# Varying a minibinder against a winged helix-turn-helix regulator

A phenylalanine near the target's C-terminus stands out at this site, surrounded by side chains from two helices of the starting binder. The target is a winged helix-turn-helix transcriptional regulator from Eubacteriales, and the binder is a three-helix protein of 65 residues. All structures here, and all verdicts on whether a change helps, harms or preserves binding, are computed rather than measured.

Target sequence: MKPDFRKQQHDFNAVWSQTNALYCRWAEHFGLNYITLMTLYGLDIYGSMTQKNLCDFYGFPKQTVNGVVHELAEQGYVSLRPGSKDKREKLVCLTETGAAYAKELLAPLYRAEQSVFSVLGEEKIIQMFETISAFNALMEKKLEAEE

Starting binder: EPERTADDLSPETLALWDRATRRVPEAAARFGFSPFYDFVFRVAFWGRRSGASERLARAVLRVLA

Modelled complex:
């Protein structure tokens, strides 16, 4: 069955789907699945994240995040604590061992990202953000005119 | 080709990157998942780590506003 939503698929989504596929291949290079890689990536940046944050940041299903976090906890890489703002939300924290593991694991990916962004240069990235911001502002005005 | 680090940033530029990275969780909670915001987050993390310019930091902050 062919999708009936061709017009709903934007060039933006297609480009970012290709980016996601590249990070899946990076995960394979590390011997990890994508969700585990991106969980460690986020935790390395912030030190801790709620499971809700992980779901929101990357679009991950809640049950899958629970499974990944449980596995990381069994390996001694994370611990769970009640959240400070909402104690029902579990805060996922890197342990000392988990932080060392994530830092060493992710270093090649961080070096690759730095090299790629240095080649692209800041001007192209700034122009892209300005264009997308303008698109969003114009679309918001169109939405407001319909309300 | 020399790679810059956060150690090369002025205190003012570093503060902008700290503010940008603090807005990332708020943007994710406010807007939900989006491939665009995922890329913005990667640039924010790279920029903080790599000592990227004040101009890029301000562009990130504007997108996350």
């Amino acid at each position: 069955m062919k999708p009936d939503f061709r017009k709903q698929q934007h060039d933006f989504n297609a480009v970012w789907s290709q980016t996601n596929a590249l990070y899946c291949r990076w995960a394979e290079h590390f011997g990890l699945n994508y969700i585990t890689l991106m969980t460690l990536y986020g935790l390395d940046i912030y030190g801790s994240m709620t499971q809700k944050n992980l779901c929101d940041f990357y679009g991950f299903p809640k049950q899958t995040v629970n499974g990944v976090v449980h596995e990381l906890a069994e390996q001694g890489y994370v611990s769970l604590r009640p959240g400070s703002k909402d104690k029902r939300e579990k805060l996922v924290c890197l342990t000392e061992t988990g932080a060392a593991y994530a830092k060493e694991l992710l270093a090649p990916l961080y070096r690759a990202e730095q090299s790629v962004f240095s080649v692209l240069g800041e001007e192209k990235i700034i122009q892209m953000f300005e264009t997308i911001s303008a698109f969003n502002a114009l679309m918001e005005k169109k939405l407001e005119a319909e309300e | 080709e020399p790679e810059r680090t956060a150690d090369d940033l002025s205190p003012e530029t570093l503060a902008l990157w700290d503010r940008a990275t603090r807005r990332v969780p708020e943007a994710a909670a406010r807007f939900g998942f989006s491939p665009f915001y995922d890329f913005v987050f990667r640039v924010a993390f790279w920029g903080r780590r790599s000592g990227a310019s004040e101009r890029l930091a301000r562009a990130v902050l504007r997108v996350l506003a």

That phenylalanine is the target's Phe129, met by binder helices 2 and 3. Helix 2 also reaches the target's Trp16 and Phe117, while helix 1 lies against its Tyr46 and Phe57. Each step changes the incumbent, the best binder so far.

## Step 1: Trp46→Tyr

Trp46→Tyr, in helix 2, is predicted to weaken binding, so the start remains the incumbent. The tryptophan rests against the target's Gln114 and Phe117, whereas the variant cannot be placed reliably. A smaller ring may cover that surface less well.

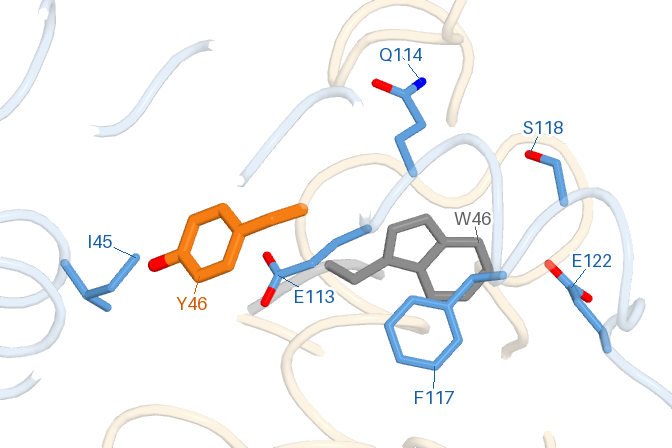
Trp46→Tyr laid onto the earlier pose near target Gln114 and Phe117, with the old side chain gray, the new one orange and target residues blue. These views use one predicted model apiece and draw its polar contacts as dashes; the text goes by what most predictions agree on, which may be fewer bonds.

## Step 2: Thr21→Leu

Thr21→Leu, in helix 1, ranks higher and is carried forward. Threonine only grazes the target's Tyr46, while leucine makes a backbone hydrogen bond to it. The binder's Phe41 also gains target Tyr41, Ile45 and Tyr46, partly taking over from binder Phe45. The benefit may therefore come from a resettling of the whole patch.

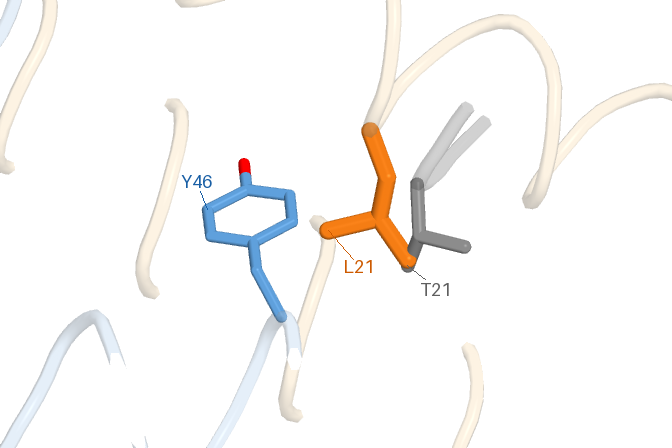
Thr21→Leu beside target Tyr46.

## Step 3: Ser53→Asp and Val63→Lys

With Ser53→Asp and Val63→Lys, the design ranks far worse and is dropped. Ser53, in a loop, hydrogen-bonds to the target's Glu122, and Val63, in helix 3, touches target Phe129 and Ile132. The variant has no dependable pose. An acid beside glutamate or a charge on a hydrophobic patch could each be responsible.

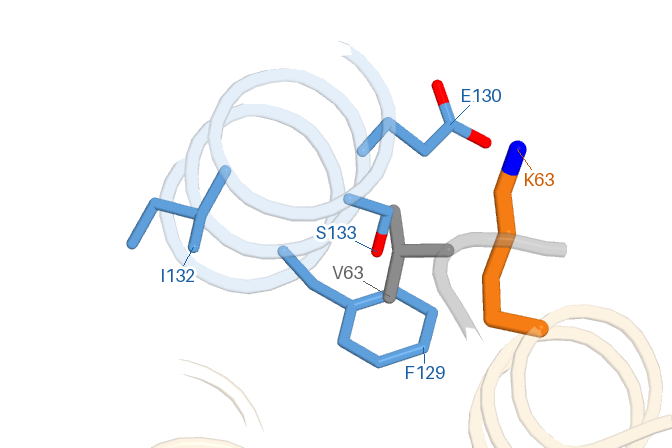
Val63→Lys near target Phe129 and Ile132.

## Step 4: Trp46→Tyr and Leu56→Ile

Pairing Trp46→Tyr with Leu56→Ile makes the modelled interaction much weaker, and neither is kept. The incumbent's Trp46 spans target Tyr110, Glu113, Gln114 and Phe117, hydrogen-bonding to Glu113. Leu56, in helix 3, meets target Ile125, Ile126 and Phe129. No convincing complex emerges, and a β-branched isoleucine may compound the loss of the indole.

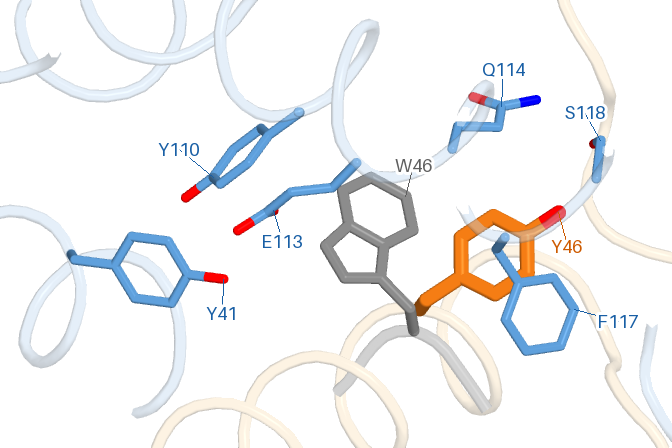
Trp46→Tyr among target Tyr110, Glu113, Gln114 and Phe117.

## Step 5: Trp46→Asp

The predicted effect of Trp46→Asp is strongly negative, so tryptophan stays. The variant's placement is uncertain, but aspartate would remove the aromatic cover from target Phe117 and bring a like charge toward target Glu113.

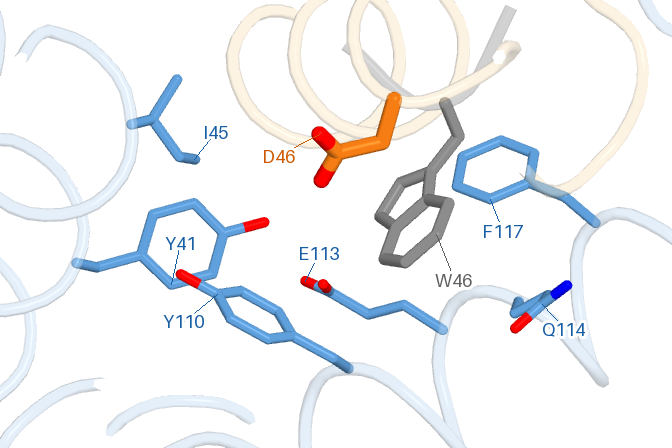
Trp46→Asp laid onto the earlier pose near target Glu113 and Phe117.

## Step 6: Phe36→Ser

Phe36→Ser, in helix 2, ranks lower and is set aside. Phenylalanine lies against the target's Phe129 and Ile132, while serine touches target Trp16 instead. Binder Phe41 also loses the contacts it gained earlier. A small polar group probably leaves too much hydrophobic surface uncovered.

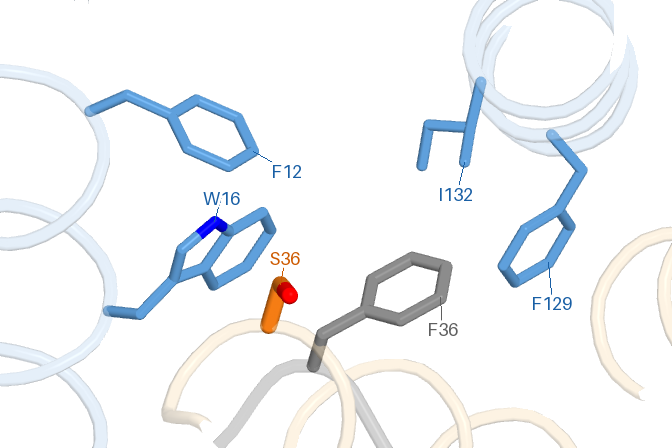
Phe36→Ser with target Trp16, Phe129 and Ile132.

## Step 7: Phe36→Val and Arg42→Leu

Together, Phe36→Val and Arg42→Leu are predicted to weaken binding, and the incumbent holds. Valine meets target Phe12 in place of Phe129 and Ile132. Further along helix 2, leucine still touches target Tyr23 but lacks arginine's hydrogen bond to it, its contact with Phe117 and its salt bridge to Glu113. Either change could carry the cost.

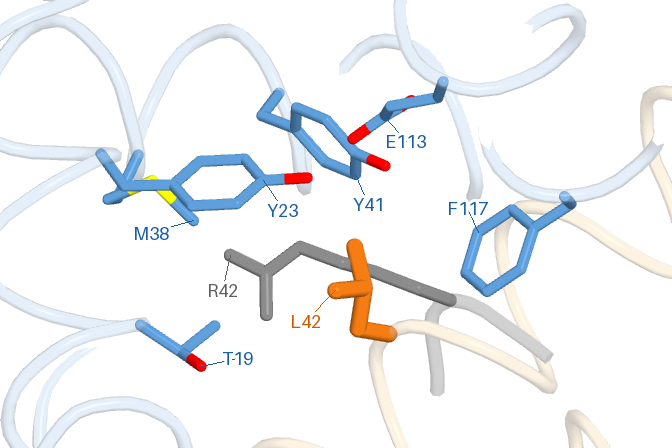
Arg42→Leu near target Tyr23, Glu113 and Phe117.

## Step 8: Phe45→Ser

The modelled interaction gets stronger with Phe45→Ser, which joins the incumbent. The helix 2 phenylalanine touches target Ile45 and Tyr110, and serine touches Tyr41 and Ile45. Binder Leu21 now reaches Ile45 too, while binder Arg42 trades its polar links to target Tyr23 and Glu113 for hydrogen bonds to Asn20 and Tyr34. Removing the ring plausibly gives its neighbours room to settle.

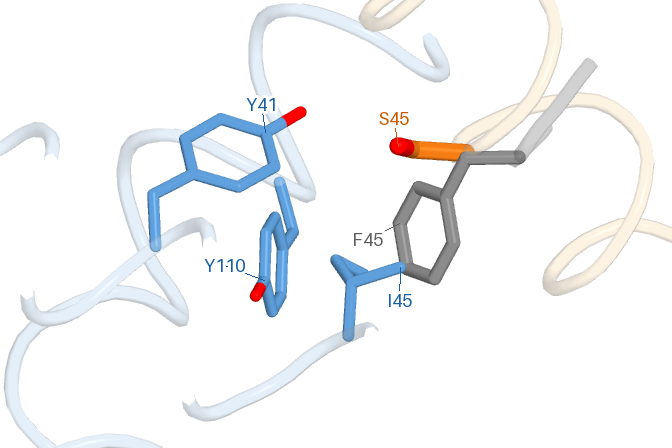
Phe45→Ser with target Tyr41, Ile45 and Tyr110.

## Step 9: Leu56→Phe and Arg62→Ser

Leu56→Phe with Arg62→Ser, both in helix 3, ranks worse and is not retained. Phenylalanine keeps leucine's target partners, Ile125, Ile126 and Phe129, and adds Glu122. Serine only brushes target Phe129 and Ser133, where arginine rests against Ser133. The ring may fit awkwardly, but the contacts do not settle the cause.

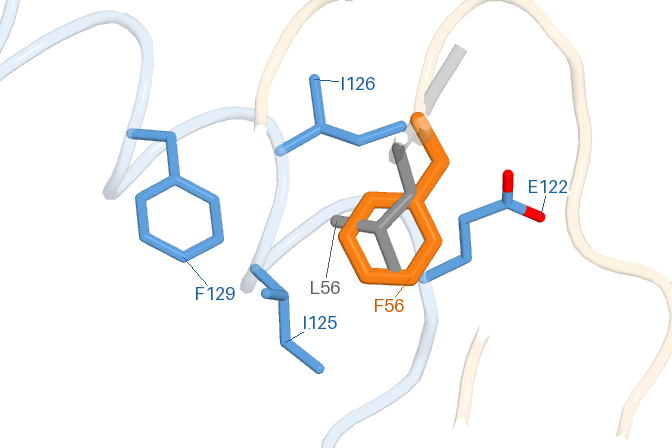
Leu56→Phe among target Glu122, Ile125, Ile126 and Phe129.

## Step 10: Pro35→Ile and Arg55→Thr

For Pro35→Ile plus Arg55→Thr the predicted effect is negative, and both are discarded. In helix 2, position 35 shifts from target Trp16 to Ser17. In helix 3, threonine keeps target Ile126 but loses the salt bridge to Glu123. Either the proline's fit against the indole or that charge pair may matter.

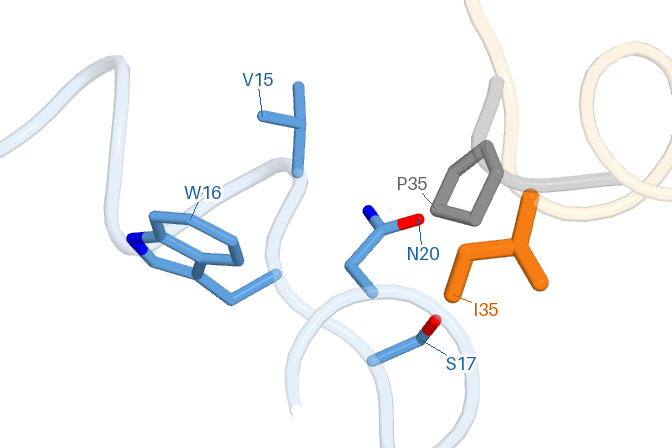
Pro35→Ile beside target Trp16 and Ser17.

## Step 11: Asp8→Ser and Phe33→Ser

Asp8→Ser and Phe33→Ser, both in loops, are together predicted to strengthen binding and are carried forward. Position 8 has no lasting target contact before or after. Ser33 keeps phenylalanine's contact with target Tyr58 and hydrogen-bonds to the backbone of Gly59, while binder Arg4 gains a salt bridge to target Glu122. The new hydrogen bond is an attractive explanation, though neither change is tested alone.

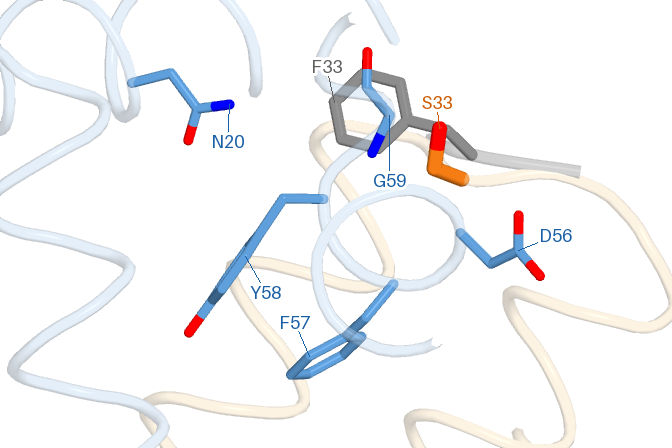
Phe33→Ser near target Tyr58 and Gly59.

## Step 12: Arg62→Pro

Arg62→Pro ranks about the same, so arginine stays. Its contact with target Ser133 fades with proline, and binder Val63 loses its backbone hydrogen bond there. Proline may be tolerated because the helix is nearly at its end. This hints that Leu56→Phe is the costlier change in step 9.

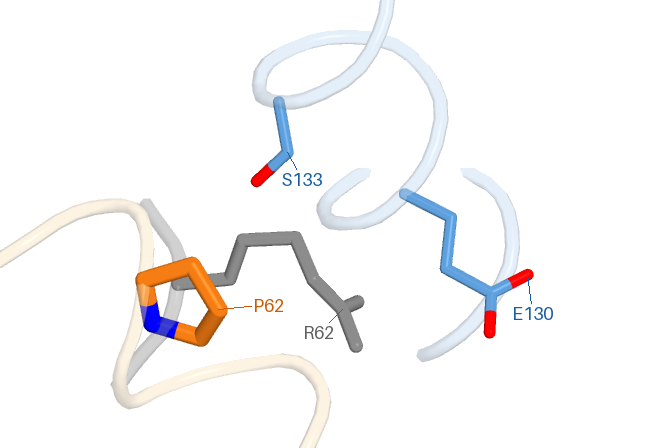
Arg62→Pro beside target Glu130 and Ser133.

## Step 13: Ser33→Glu and Trp46→Lys

Combining Ser33→Glu with Trp46→Lys ranks far lower, and the incumbent stands. Ser33 and Trp46 hydrogen-bond to target Gly59 and Gln114 respectively, but the variant yields no trustworthy arrangement to compare. Earlier steps make the lost tryptophan the likelier cause, without clearing the glutamate.

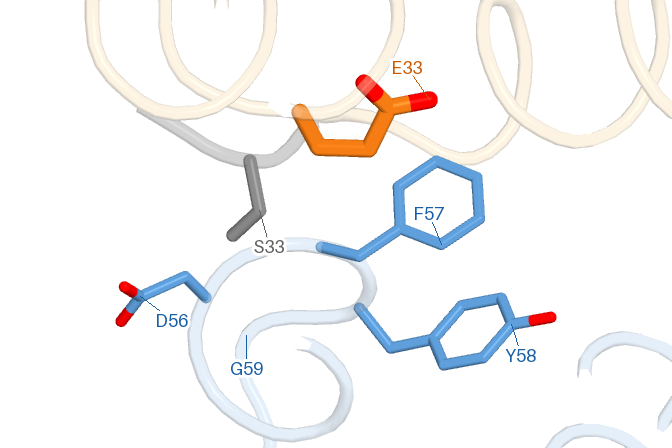
Ser33→Glu laid onto the earlier pose near target Tyr58 and Gly59.

## Step 14: Ser45→Ala

Ser45→Ala leaves predicted binding essentially unchanged, and serine is retained. Alanine keeps the contact with target Ile45 but not Tyr41. Since the hydroxyl seems dispensable, small size probably explains serine's advantage over phenylalanine.

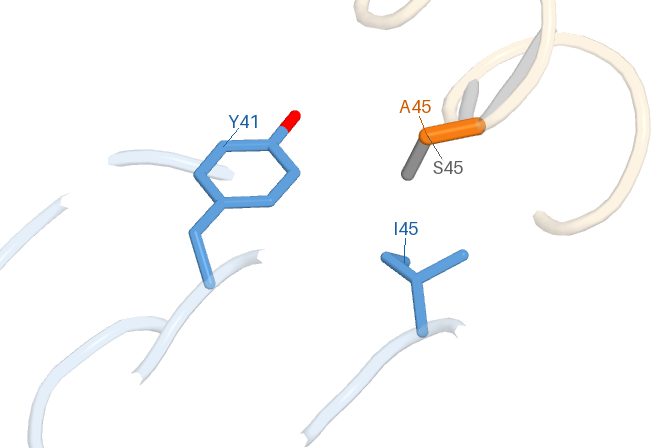
Ser45→Ala with target Tyr41 and Ile45.

## Step 15: Arg23→Glu

The predicted effect of Arg23→Glu, in helix 1, is roughly neutral, and it is not adopted. Neither side chain engages the target consistently, which may be why charge reversal matters little, even though some contacts elsewhere lapse.

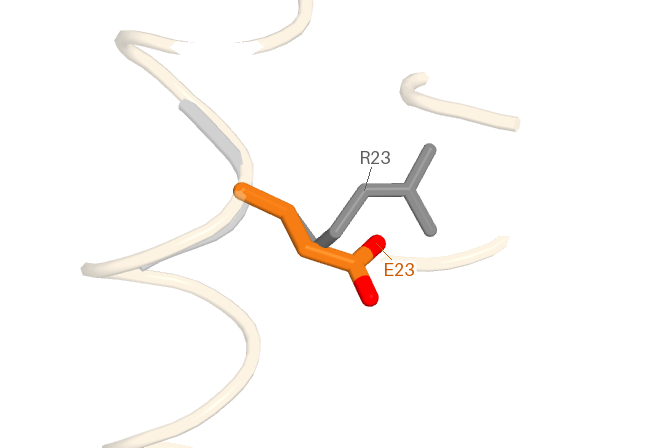
Arg23→Glu, with no target residue close enough to draw.

## Step 16: Phe41→Pro

Phe41→Pro is predicted to weaken binding greatly and is dropped. Phenylalanine nestles among target Tyr41, Ile45, Tyr46 and Phe57, of which proline keeps only Tyr46 and Phe57. Lacking a backbone amide hydrogen, proline may also distort the middle of helix 2.

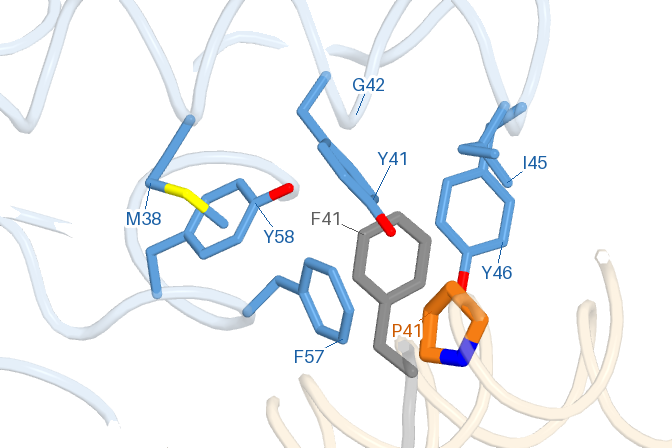
Phe41→Pro among target Tyr41, Ile45, Tyr46 and Phe57.

## Step 17: Arg49→Trp

With Arg49→Trp, in helix 2, the ranking hardly moves and the incumbent remains. Arginine lies against target Tyr110 and pairs with Glu113, whereas tryptophan only skims Ile45. New contacts from binder Phe39 and Arg42 to target Phe117 may offset the loss.

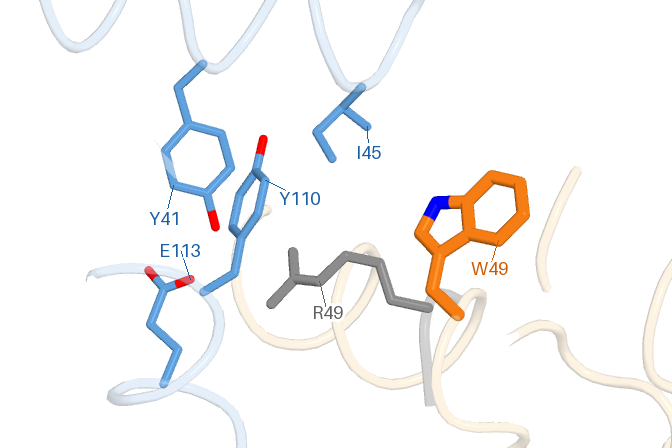
Arg49→Trp near target Ile45, Tyr110 and Glu113.

## Step 18: Asp38→Gln and Phe41→His

The modelled interaction gets weaker with Asp38→Gln and Phe41→His, so neither helix 2 change is kept. Glutamine preserves aspartate's hydrogen bond to target Asn20, adds one to Tyr34 and touches Tyr58. Histidine hydrogen-bonds to target Tyr46 but loses Ile45. The added polar bonds may not repay the lost hydrophobic contact, though the two effects cannot be separated.

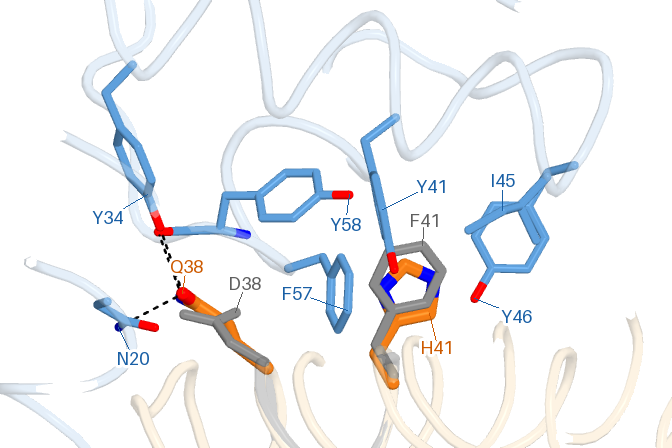
Asp38→Gln and Phe41→His with target Asn20, Tyr34, Ile45 and Tyr46.

## Step 19: Ala52→Arg

Ala52→Arg ranks about level with the incumbent and is not taken up. This loop alanine scarcely reaches target Glu122, while arginine forms a salt bridge with it. Binder Arg4 loses its own bridge to that glutamate, so one charge pair may simply replace another.

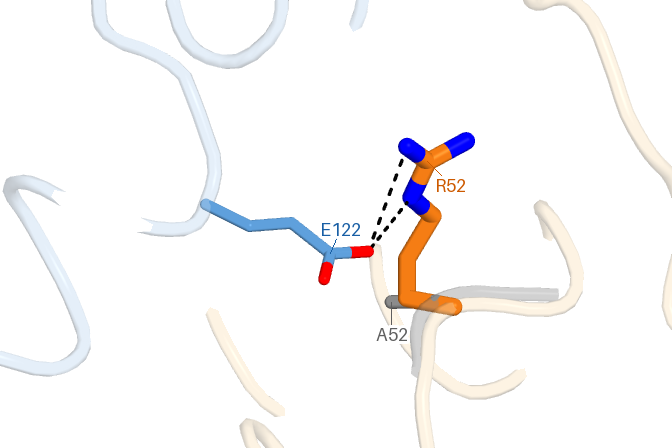
Ala52→Arg beside target Glu122.

## The final design and what the target wants

The best design is the incumbent from step 11. It carries Asp8→Ser, Thr21→Leu, Phe33→Ser and Phe45→Ser, ranks far better than the start and has a confidently predicted interface.

Final binder: EPERTADSLSPETLALWDRALRRVPEAAARFGSSPFYDFVFRVASWGRRSGASERLARAVLRVLA

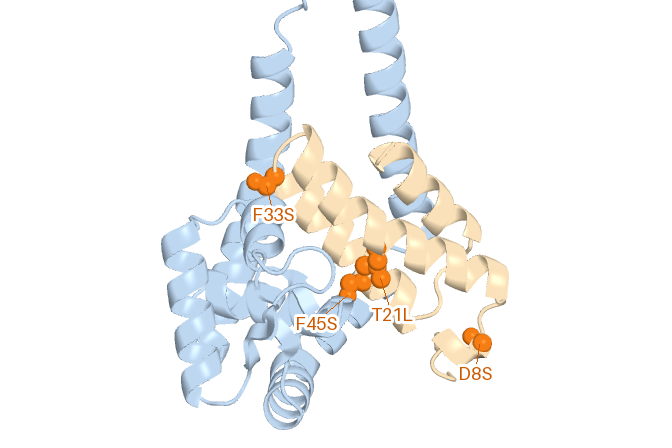
The final complex, with the target pale blue, the binder pale orange and side chains that differ from the start as orange spheres.

The predictions favor an interface carried by aromatics on helix 2: Trp46 against target Gln114 and Phe117, Phe41 among target Tyr41, Ile45, Tyr46 and Phe57, and Phe36 against target Trp16, Phe129 and Ile132. Nearby, they prefer leucine at binder position 21 and a small residue at 45. Hydrophobic Leu56 and Val63 on target Phe129, and hydrogen-bonding serines at binder positions 33 and 53, also look favorable, though the evidence comes from paired changes.

Binder positions 23, 49, 52 and 62 each tolerate the substitution tried there alone. The predictions argue against shrinking the aromatic anchors, putting charges on hydrophobic patches, crowding position 45 or placing proline in the middle of helix 2.